Target, a GIY-YIG domain-containing protein from Nitrosotalea (possibly one domain of a longer protein): MSYSDWMPFNKENIGKVPIKAGVYFLGSEHETTYIGASNNIHERLEEHMNSTDVCIKGTVSFCYHETLFPEAEEEKQLTAFQYEHGRLPKCNKSK

Starting binder, a 64-residue three-helix minibinder: DEEREIRRLMSNPRVRRKYREMMRYLALVRRYEGSDSEDSRNFRRRFLELYDEFIDLVEEVLAQ

The two are predicted to dock like this:
């Protein structure tokens, strides 16, 4: 199971995202800022594009990974990020 | 479709047992999130190991 390439965070590229379960990564110029999961990653990314959350509004790029087990994959990715960086992504830390 | 594929996977007892074990450790990771104890680190490590084993098993079953 492979990840998509990172791509600019815009309506055109979100339009190419499948209506499938998966995990996704939002990024700024310098880092991954948010890791999320959904049973419909297309719809969730559209929601983030229209977000009023100041942290999410700073997103410039994204990628995604289709998975039949989005909840487990989300936690795996968050756990791995925390292991590598000693923290959650900055837009996830309010959990 | 994804629902049918999940049902086929979960009909396999090895897949179900591994899934349940992995999800049990996920619950522990979430319960101790924000803690920097040895137990919390061990739960995270064990969850990552179980996740890898689960995905390997899923791929094995799907390849049949």
């Amino acid at each position: 199971m492979s990840y998509s390439d990172w791509m600019p965070f815009n309506k055109e590229n979100i339009g190419k995202v499948p209506i499938k379960a998966g995990v996704y990564f939002l990024g700024s110029e310098h880092e991954t800022t948010y890791i999320g999961a959904s049973n419909n990653i297309h719809e969730r990314l559209e929601e983030h594009m229209n977000s009023t959350d100041v942290c999410i509004k700073g997103t410039v790029s994204f990628c995604y990974h289709e998975t039949l087990f989005p909840e487990a994959e989300e936690e795996k990715q968050l756990t791995a990020f925390q292991y590598e960086h000693g923290r959650l992504p900055k837009c996830n830390k309010s959990k | 479709d994804e629902e049918r594929e999940i049902r086929r996977l979960m009909s396999n007892p090895r897949v179900r047992r591994k899934y349940r074990e992995m999800m049990r450790y996920l619950a522990l990771v979430r319960r101790y999130e924000g803690s920097d104890s040895e137990d919390s680190r061990n739960f995270r490590r064990r969850f990552l190991e179980l996740y890898d084993e689960f995905i390997d098993l899923v791929e094995e079953v799907l390849a049949q």

The site lies on one face of the target. It combines a loop bearing Leu68 and Phe69 with the helix that follows, from which Glu71, Ala72, Glu73, Glu75, Lys76 and Thr79 meet the binder; Ala21 and Met1 lie at its edges. It is therefore a greasy patch beside a charged, mostly acidic helix. In the starting design, the binder's helix 1 covers the loop, helix 2 runs near the acidic residues, and helix 3 spans much of the site. All structures and effects described here are computed from interface scoring; none has been measured by experiment.

## Variant 1: positions 22, 30 and 54

Three mutations are made together: isoleucine in place of Met22, asparagine in place of Arg30, and methionine in place of Phe54. On helix 2, Met22 packs against target Ala72, while Arg30 lies against Glu71 and forms salt bridges with Glu71 and Glu75. Phe54, on helix 3, rests on target Phe69. The variant is predicted to impair binding severely, and the starting design remains the current lead. The model gives no reliable placement, so no new contacts can be described. Loss of the aromatic ring beside Phe69 may contribute, but the three mutations are not separated.

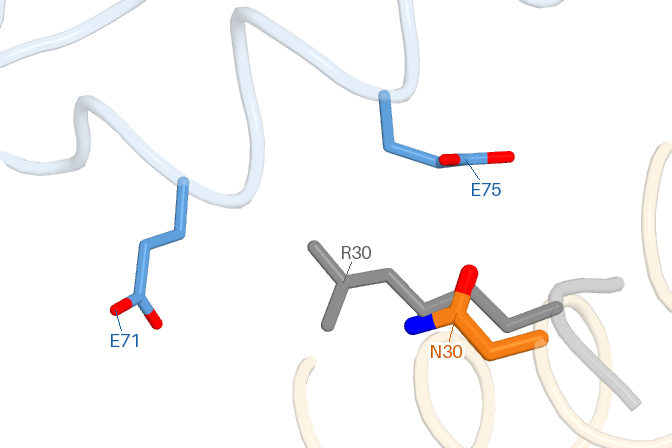
Asparagine in place of Arg30, with the old side chain in gray, the new one in orange, and target residues Glu71 and Glu75 in blue. These views use one predicted model apiece and draw its polar contacts as dashes; the text follows the consensus of the predictions, so the two can differ.

## Variant 2: position 2

The single mutation is arginine in place of Glu2, near the start of helix 1. The glutamate side chain hydrogen-bonds to the backbone of target Ala21 and packs against Leu68. This variant is predicted to improve binding and becomes the current lead. Arg2 packs against both Ala21 and Leu68, and its side chain hydrogen-bonds to the backbone of Leu68; nearby, the binder's Ile6 gives up its contact with Leu68. Arginine's greater length probably lets it cover more of this edge while keeping a polar contact.

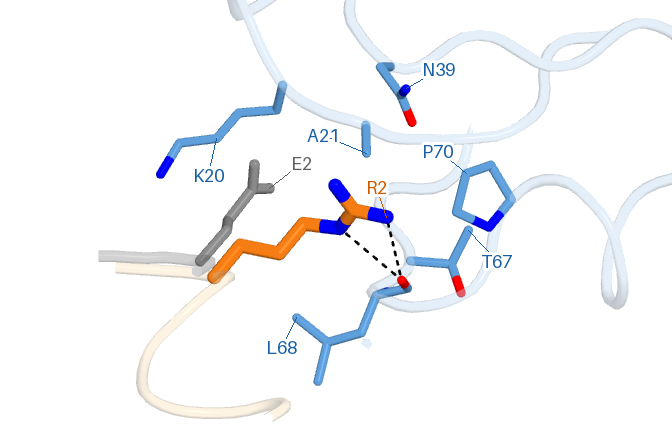
Arginine in place of Glu2, shown with target residues Lys20, Ala21, Asn39, Thr67, Leu68 and Pro70.

## Variant 3: positions 9 and 48

Isoleucine in place of Leu9 is combined with phenylalanine in place of Leu48. Leu9, on helix 1, packs against target Phe69; Leu48, on helix 3, packs against Lys76 and Thr79. Together the mutations are predicted to impair binding, and the current lead stands. Ile9 still meets Phe69, and Phe48 adds Ala80 to the old contacts. Elsewhere, Arg2 gains a hydrogen bond to Asn39, Arg30 gains one to Thr79 and Val58 reaches Phe69, but Tyr19 leaves Phe69 and Arg30 loses its packing and salt bridge with Glu71. The bulk of Phe48 may disturb the surrounding fit, though Ile9 could share the blame.

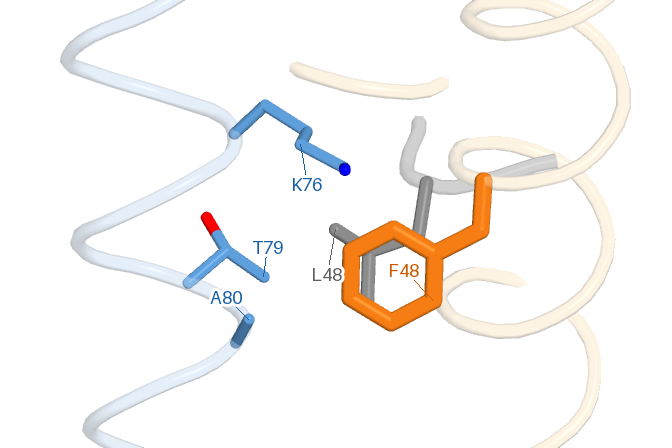
Phenylalanine in place of Leu48, shown with target residues Lys76, Thr79 and Ala80.

## Variant 4: positions 48 and 54

Two helix 3 residues change: serine in place of Leu48 and glycine in place of Phe54. The leucine packs against target Lys76 and Thr79, the phenylalanine against Phe69. Binding is predicted to be severely impaired, so the lead is unchanged. No trustworthy pose emerges from which to read contacts. Both mutations remove hydrophobic bulk, which is a likely reason for the loss, but their shares cannot be told apart.

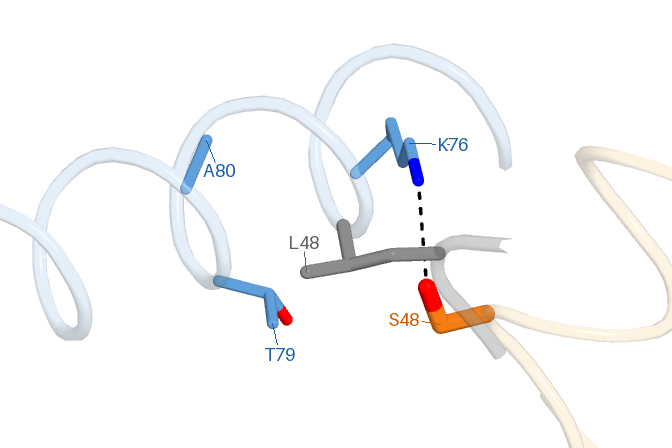
Serine in place of Leu48, shown with target residues Lys76, Thr79 and Ala80.

## Variant 5: positions 5, 29 and 51

This variant carries aspartate in place of Glu5, serine in place of Val29 and glutamate in place of Tyr51. Glu5, on helix 1, only grazes target Leu68, and Val29, on helix 2, has no lasting contact. Tyr51, on helix 3, is far more engaged: it packs against Ala72, Glu73 and Lys76 and hydrogen-bonds to Glu73. The combination is predicted to impair binding by a wide margin, and the current lead is kept. The binder's position is again too uncertain to interpret. Placing a negative charge where Tyr51 meets Glu73 plausibly causes repulsion, although the other mutations may matter too.

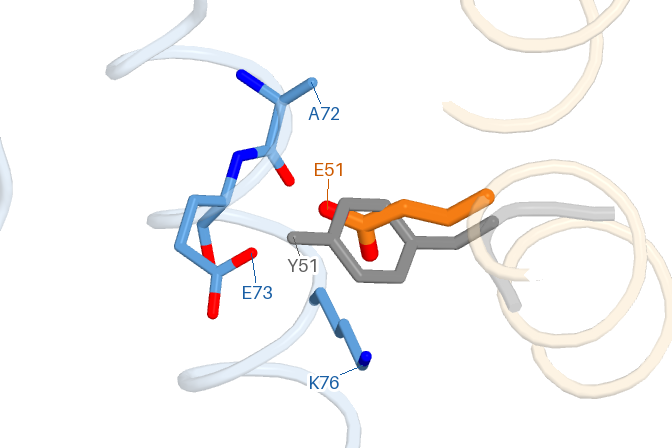
Glutamate in place of Tyr51, shown with target residues Ala72, Glu73 and Lys76.

## Variant 6: positions 33, 47 and 48

Here alanine replaces Glu33, arginine replaces Phe47 and lysine replaces Leu48. Glu33, in the loop after helix 2, makes slight contact with target Leu88. On helix 3, Phe47 packs against Glu75 and Lys76, and Leu48 against Lys76 and Thr79. The outcome is a large predicted impairment of binding, leaving the lead as it was. No contacts can be assigned with confidence. Two hydrophobic side chains beside Lys76 have become positively charged, so like-charge repulsion is a reasonable suspicion.

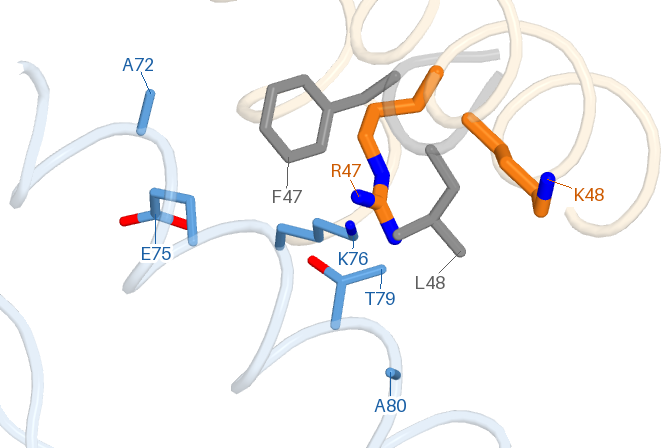
Arginine in place of Phe47 and lysine in place of Leu48, shown with target residues Ala72, Glu75, Lys76, Thr79 and Ala80.

## Variant 7: positions 33, 41 and 48

The mutations are arginine in place of Glu33, glutamine in place of Arg41 and isoleucine in place of Leu48. Glu33 again has only its slight contact with target Leu88, Arg41 at the start of helix 3 has no stable partner, and Leu48 packs against Lys76 and Thr79. The variant is predicted to improve binding greatly and becomes the current lead. Arg33 forms a salt bridge with Glu75 and packs against Leu88; Gln41 remains without a steady contact; Ile48 keeps both of leucine's neighbors. The binder's Asp52 also gains a salt bridge with Lys76. These new pairings of opposite charge may help, but no single mutation can be credited.

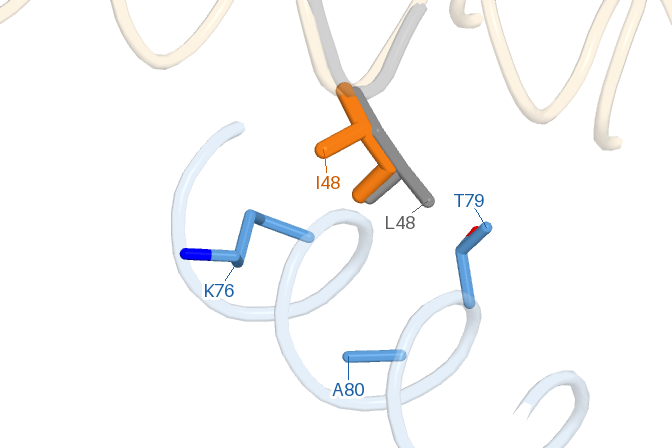
Isoleucine in place of Leu48, shown with target residues Lys76, Thr79 and Ala80.

## Variant 8: positions 9, 47 and 59

Isoleucine in place of Leu9, glutamate in place of Phe47 and isoleucine in place of Glu59 are tested together. Leu9 packs against target Phe69 and Phe47 against Glu75 and Lys76, whereas Glu59, late in helix 3, has no lasting contact. Binding is predicted to be severely impaired, and the current lead survives. Ile9 now only brushes Leu68, Glu47 exchanges its packing for a hydrogen bond to Thr79, and Ile59 finds no partner. Met10 also leaves Phe69. Losing the large hydrophobic ring at position 47 is a plausible cause, alongside the weaker cover of Phe69.

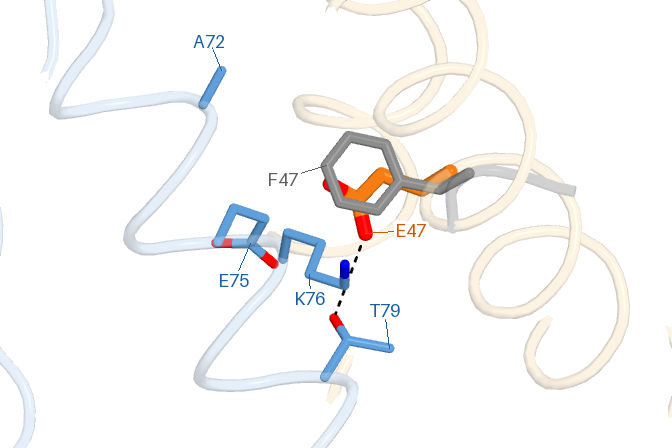
Glutamate in place of Phe47, shown with target residues Ala72, Glu75, Lys76 and Thr79.

## Variant 9: positions 2, 30 and 58

Alanine replaces Arg2, isoleucine replaces Arg30 and isoleucine replaces Val58. Arg2 packs against target Ala21 and Leu68 and hydrogen-bonds to the backbone of Leu68. Arg30 packs against Glu71 and holds salt bridges with Glu71 and Glu75, while Val58, on helix 3, lightly touches Phe69. This variant is predicted to impair binding severely and is not carried forward. Ala2 and Ile30 keep only faint contact with Leu68 and Glu71, respectively. Ile58 does pack against Phe69, and Ile6 against Leu68. Alanine is probably too short to replace arginine's contacts at position 2, but the effect belongs to the set.

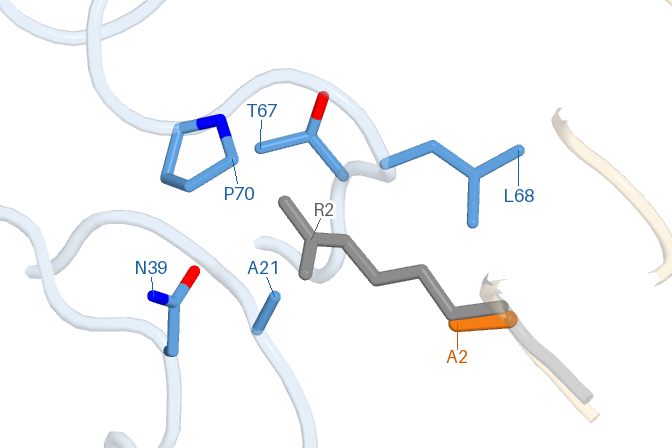
Alanine in place of Arg2, shown with target residues Ala21, Asn39, Thr67, Leu68 and Pro70.

## Variant 10: positions 6 and 36

Valine in place of Ile6 joins asparagine in place of Asp36. Ile6, on helix 1, packs against target Phe69; Asp36, in the loop between helices 2 and 3, has no steady contact. The pair is predicted to leave binding essentially unchanged, so the current lead is retained. Val6 still packs against Phe69, and Asn36 remains unengaged. Valine is only slightly smaller than isoleucine and equally greasy, which fits the neutral result.

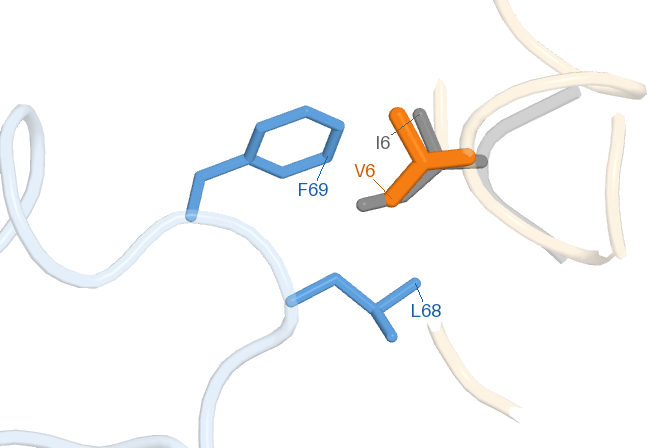
Valine in place of Ile6, shown with target residues Leu68 and Phe69.

## Variant 11: position 30

Histidine in place of Arg30 is the only mutation. The arginine, on helix 2, packs against target Glu71 and forms salt bridges with Glu71 and Glu75. The change is predicted to impair binding, and the arginine stays in the lead. His30 retains a hydrogen bond to Glu75 but loses the contact with Glu71. Because the mutation stands alone, the effect is its own; whether the lost salt bridges account for it is not settled by the contacts.

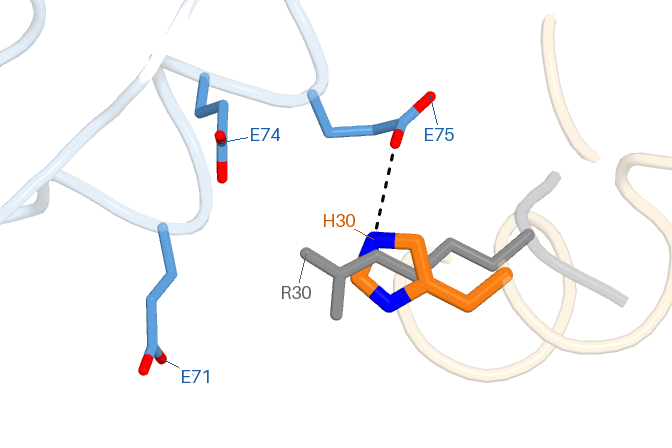
Histidine in place of Arg30, shown with target residues Glu71, Glu74 and Glu75.

## Variant 12: positions 19 and 51

Histidine in place of Tyr19 is paired with aspartate in place of Tyr51. Tyr19, on helix 2, packs against target Phe69. Tyr51 packs against Ala72, Glu73 and Lys76 and hydrogen-bonds to Glu73. A severe impairment of binding is predicted, and the lead does not change. His19 keeps its place against Phe69. Asp51 gains a salt bridge with Lys76 but sits close to Glu73, where two negative charges probably repel each other. That makes position 51 the likelier source, without excluding position 19.

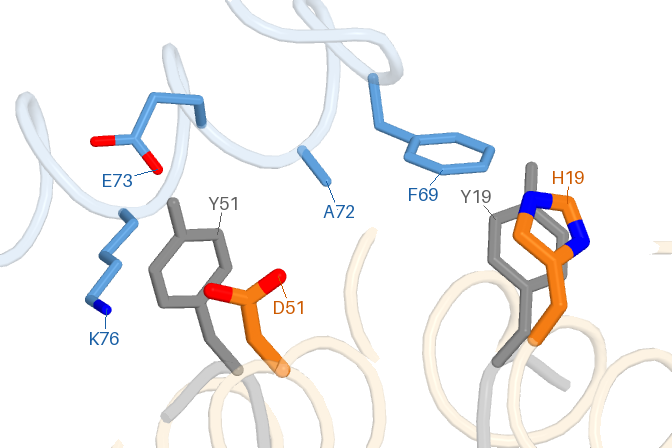
Aspartate in place of Tyr51 and histidine in place of Tyr19, shown with target residues Phe69, Ala72, Glu73 and Lys76.

## Variant 13: positions 23 and 29

On helix 2, histidine replaces Met23 and tyrosine replaces Val29. Met23 has marginal contact with target Glu71; Val29 now packs against Glu75. The two mutations are predicted to impair binding strongly, and the current lead holds. His23 has no stable contact, and Tyr29 merely skims Thr79 and Gln82. Leu26 and Arg30 both lose their packing on Glu71. Tyrosine is much larger than valine and may not fit here, though the contribution of His23 is unknown.

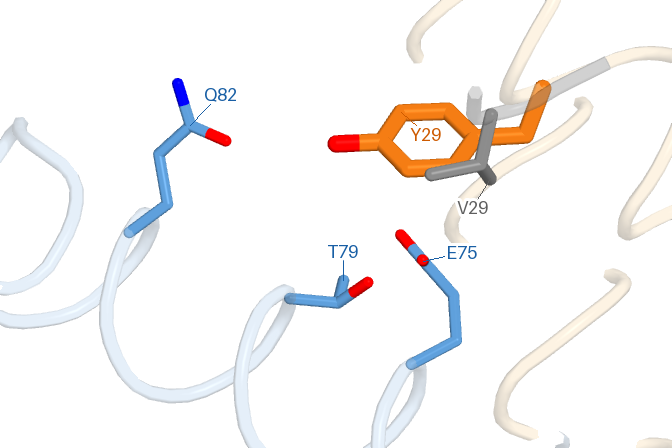
Tyrosine in place of Val29, shown with target residues Glu75, Thr79 and Gln82.

## Variant 14: positions 2 and 54

Leucine in place of Arg2 accompanies lysine in place of Phe54. Arg2 packs against target Ala21 and Leu68 and hydrogen-bonds to the backbone of Leu68; Phe54 packs against Phe69. Binding is predicted to suffer a large impairment, so neither mutation is adopted. The model does not settle on a dependable pose. Lysine brings a charge to a greasy contact and leucine cannot hydrogen-bond through its side chain; either could contribute.

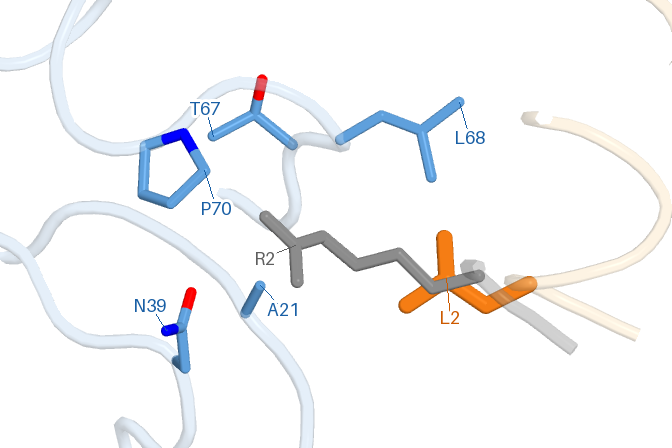
Leucine in place of Arg2, shown with target residues Ala21, Asn39, Thr67, Leu68 and Pro70.

## Variant 15: positions 44 and 51

Glutamate in place of Arg44 and threonine in place of Tyr51 both alter helix 3. Arg44 packs against target Thr79, and Tyr51 makes its usual contacts with Ala72, Glu73 and Lys76, including the hydrogen bond to Glu73. Together they are predicted to impair binding severely, and the lead persists. Glu44 still packs against Thr79, but Thr51 keeps only Lys76, while Ile55 moves onto Glu73. Threonine is probably too small to replace the tyrosine, although the charge reversal at position 44 may also count.

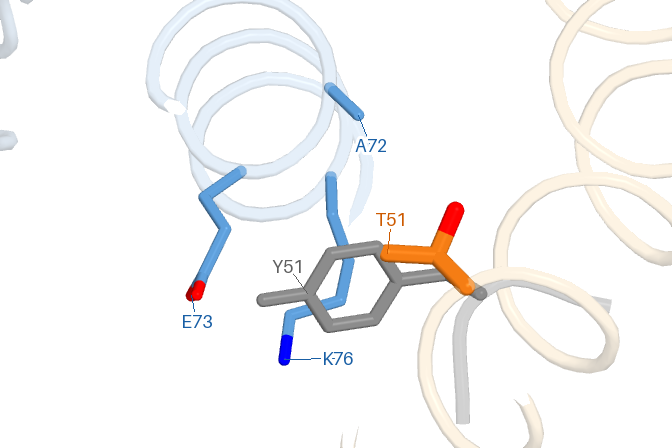
Threonine in place of Tyr51, shown with target residues Ala72, Glu73 and Lys76.

## Variant 16: positions 26 and 62

Isoleucine replaces Leu26 on helix 2, and alanine replaces Leu62 near the end of helix 3. Leu26 packs against target Glu71, Ala72 and Glu75; Leu62 has a fleeting contact with Leu68. Predicted binding is about the same, and the current lead is kept. Ile26 holds Ala72 and Glu75 but not Glu71, and Ala62 touches nothing steadily. The backbone of Arg45 gains a hydrogen bond to Tyr83 and Phe47 reaches Thr79, while Asp52 loses its salt bridge with Lys76. Leucine and isoleucine are alike in size and greasiness, consistent with the small effect.

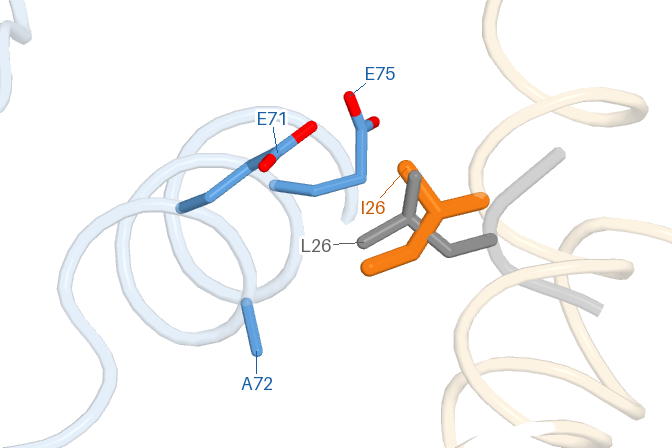
Isoleucine in place of Leu26, shown with target residues Glu71, Ala72 and Glu75.

## Variant 17: positions 30 and 33

Asparagine in place of Arg30 is combined with glutamate in place of Arg33. Arg30 packs against target Glu71 and forms salt bridges with Glu71 and Glu75; Arg33 has a salt bridge with Glu75 and packs against Leu88. The variant is predicted to improve binding and becomes the current lead. Asn30 and Glu33 make only marginal contact, with Glu75 and Gln82 respectively. Met10 and Tyr19 leave Phe69, and Met22 leaves Ala72, but Gln41, Arg44 and Arg45 now pack against Tyr83. These new contacts may offset the losses, though the contacts do not fully explain the gain, and the two mutations are not separated.

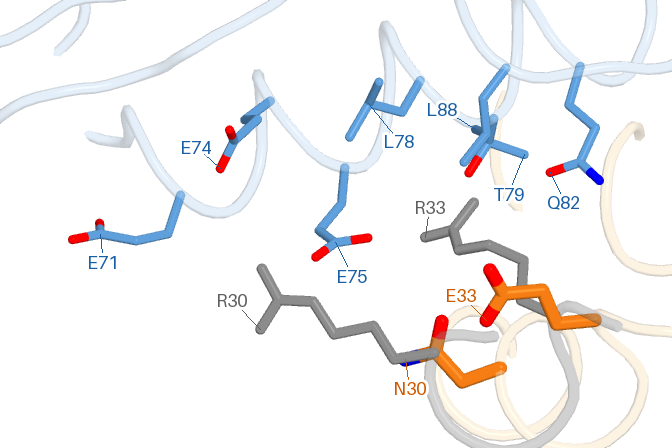
Glutamate in place of Arg33 and asparagine in place of Arg30, shown with target residues Glu71, Glu74, Glu75, Leu78, Thr79, Gln82 and Leu88.

## The resulting design

Variant 17 is the best design overall, predicted to bind far better than the starting design. It differs from the start by Arg2, Asn30, Gln41 and Ile48; position 33 is back to its original glutamate.

Final binder: DREREIRRLMSNPRVRRKYREMMRYLALVNRYEGSDSEDSQNFRRRFIELYDEFIDLVEEVLAQ

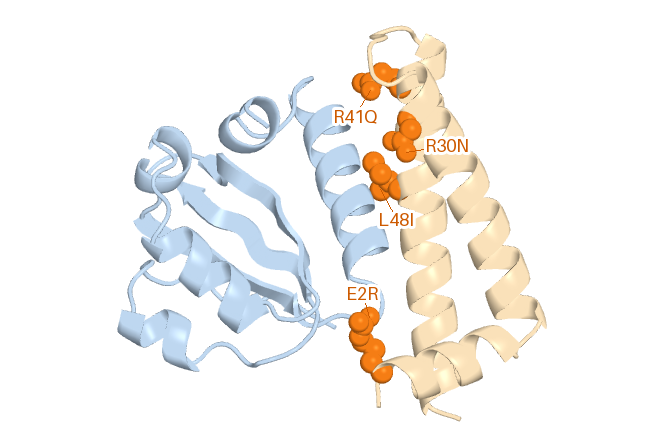
The whole final complex, with the target in pale blue, the binder in pale orange, and the side chains that differ from the starting design as orange spheres.

## What this target wants from a binder

The predictions favor a greasy surface over target Leu68 and Phe69, supplied by Ile6, Leu9, Phe54 and Val58. Valine appears tolerable at position 6. Position 54 seems to need its aromatic ring: methionine, glycine and lysine all appear only in severely impaired variants, though always with other mutations.

Along the target helix, Phe47 and Tyr51 look central. Charged replacements at 47, and acidic or small ones at 51, accompany large predicted losses, again never in isolation. Tyr51 suits its mixed surroundings of Ala72, Glu73 and Lys76, and an acidic side chain there is best avoided. Position 48 favors a medium-sized aliphatic residue; isoleucine belongs to a greatly improved set, while phenylalanine, serine and lysine occur in impaired ones.

At position 2, arginine has the clearest support, since its advantage over glutamate is isolated; alanine and leucine fare badly only in combinations. Position 30 calls for more caution. Histidine alone is worse than arginine, yet asparagine appears in both a severely impaired set and, with Glu33, an improved one. Salt bridges to the acidic helix are therefore not indispensable, and polar contacts around Tyr83, from Gln41, Arg44 and Arg45, may be a useful alternative.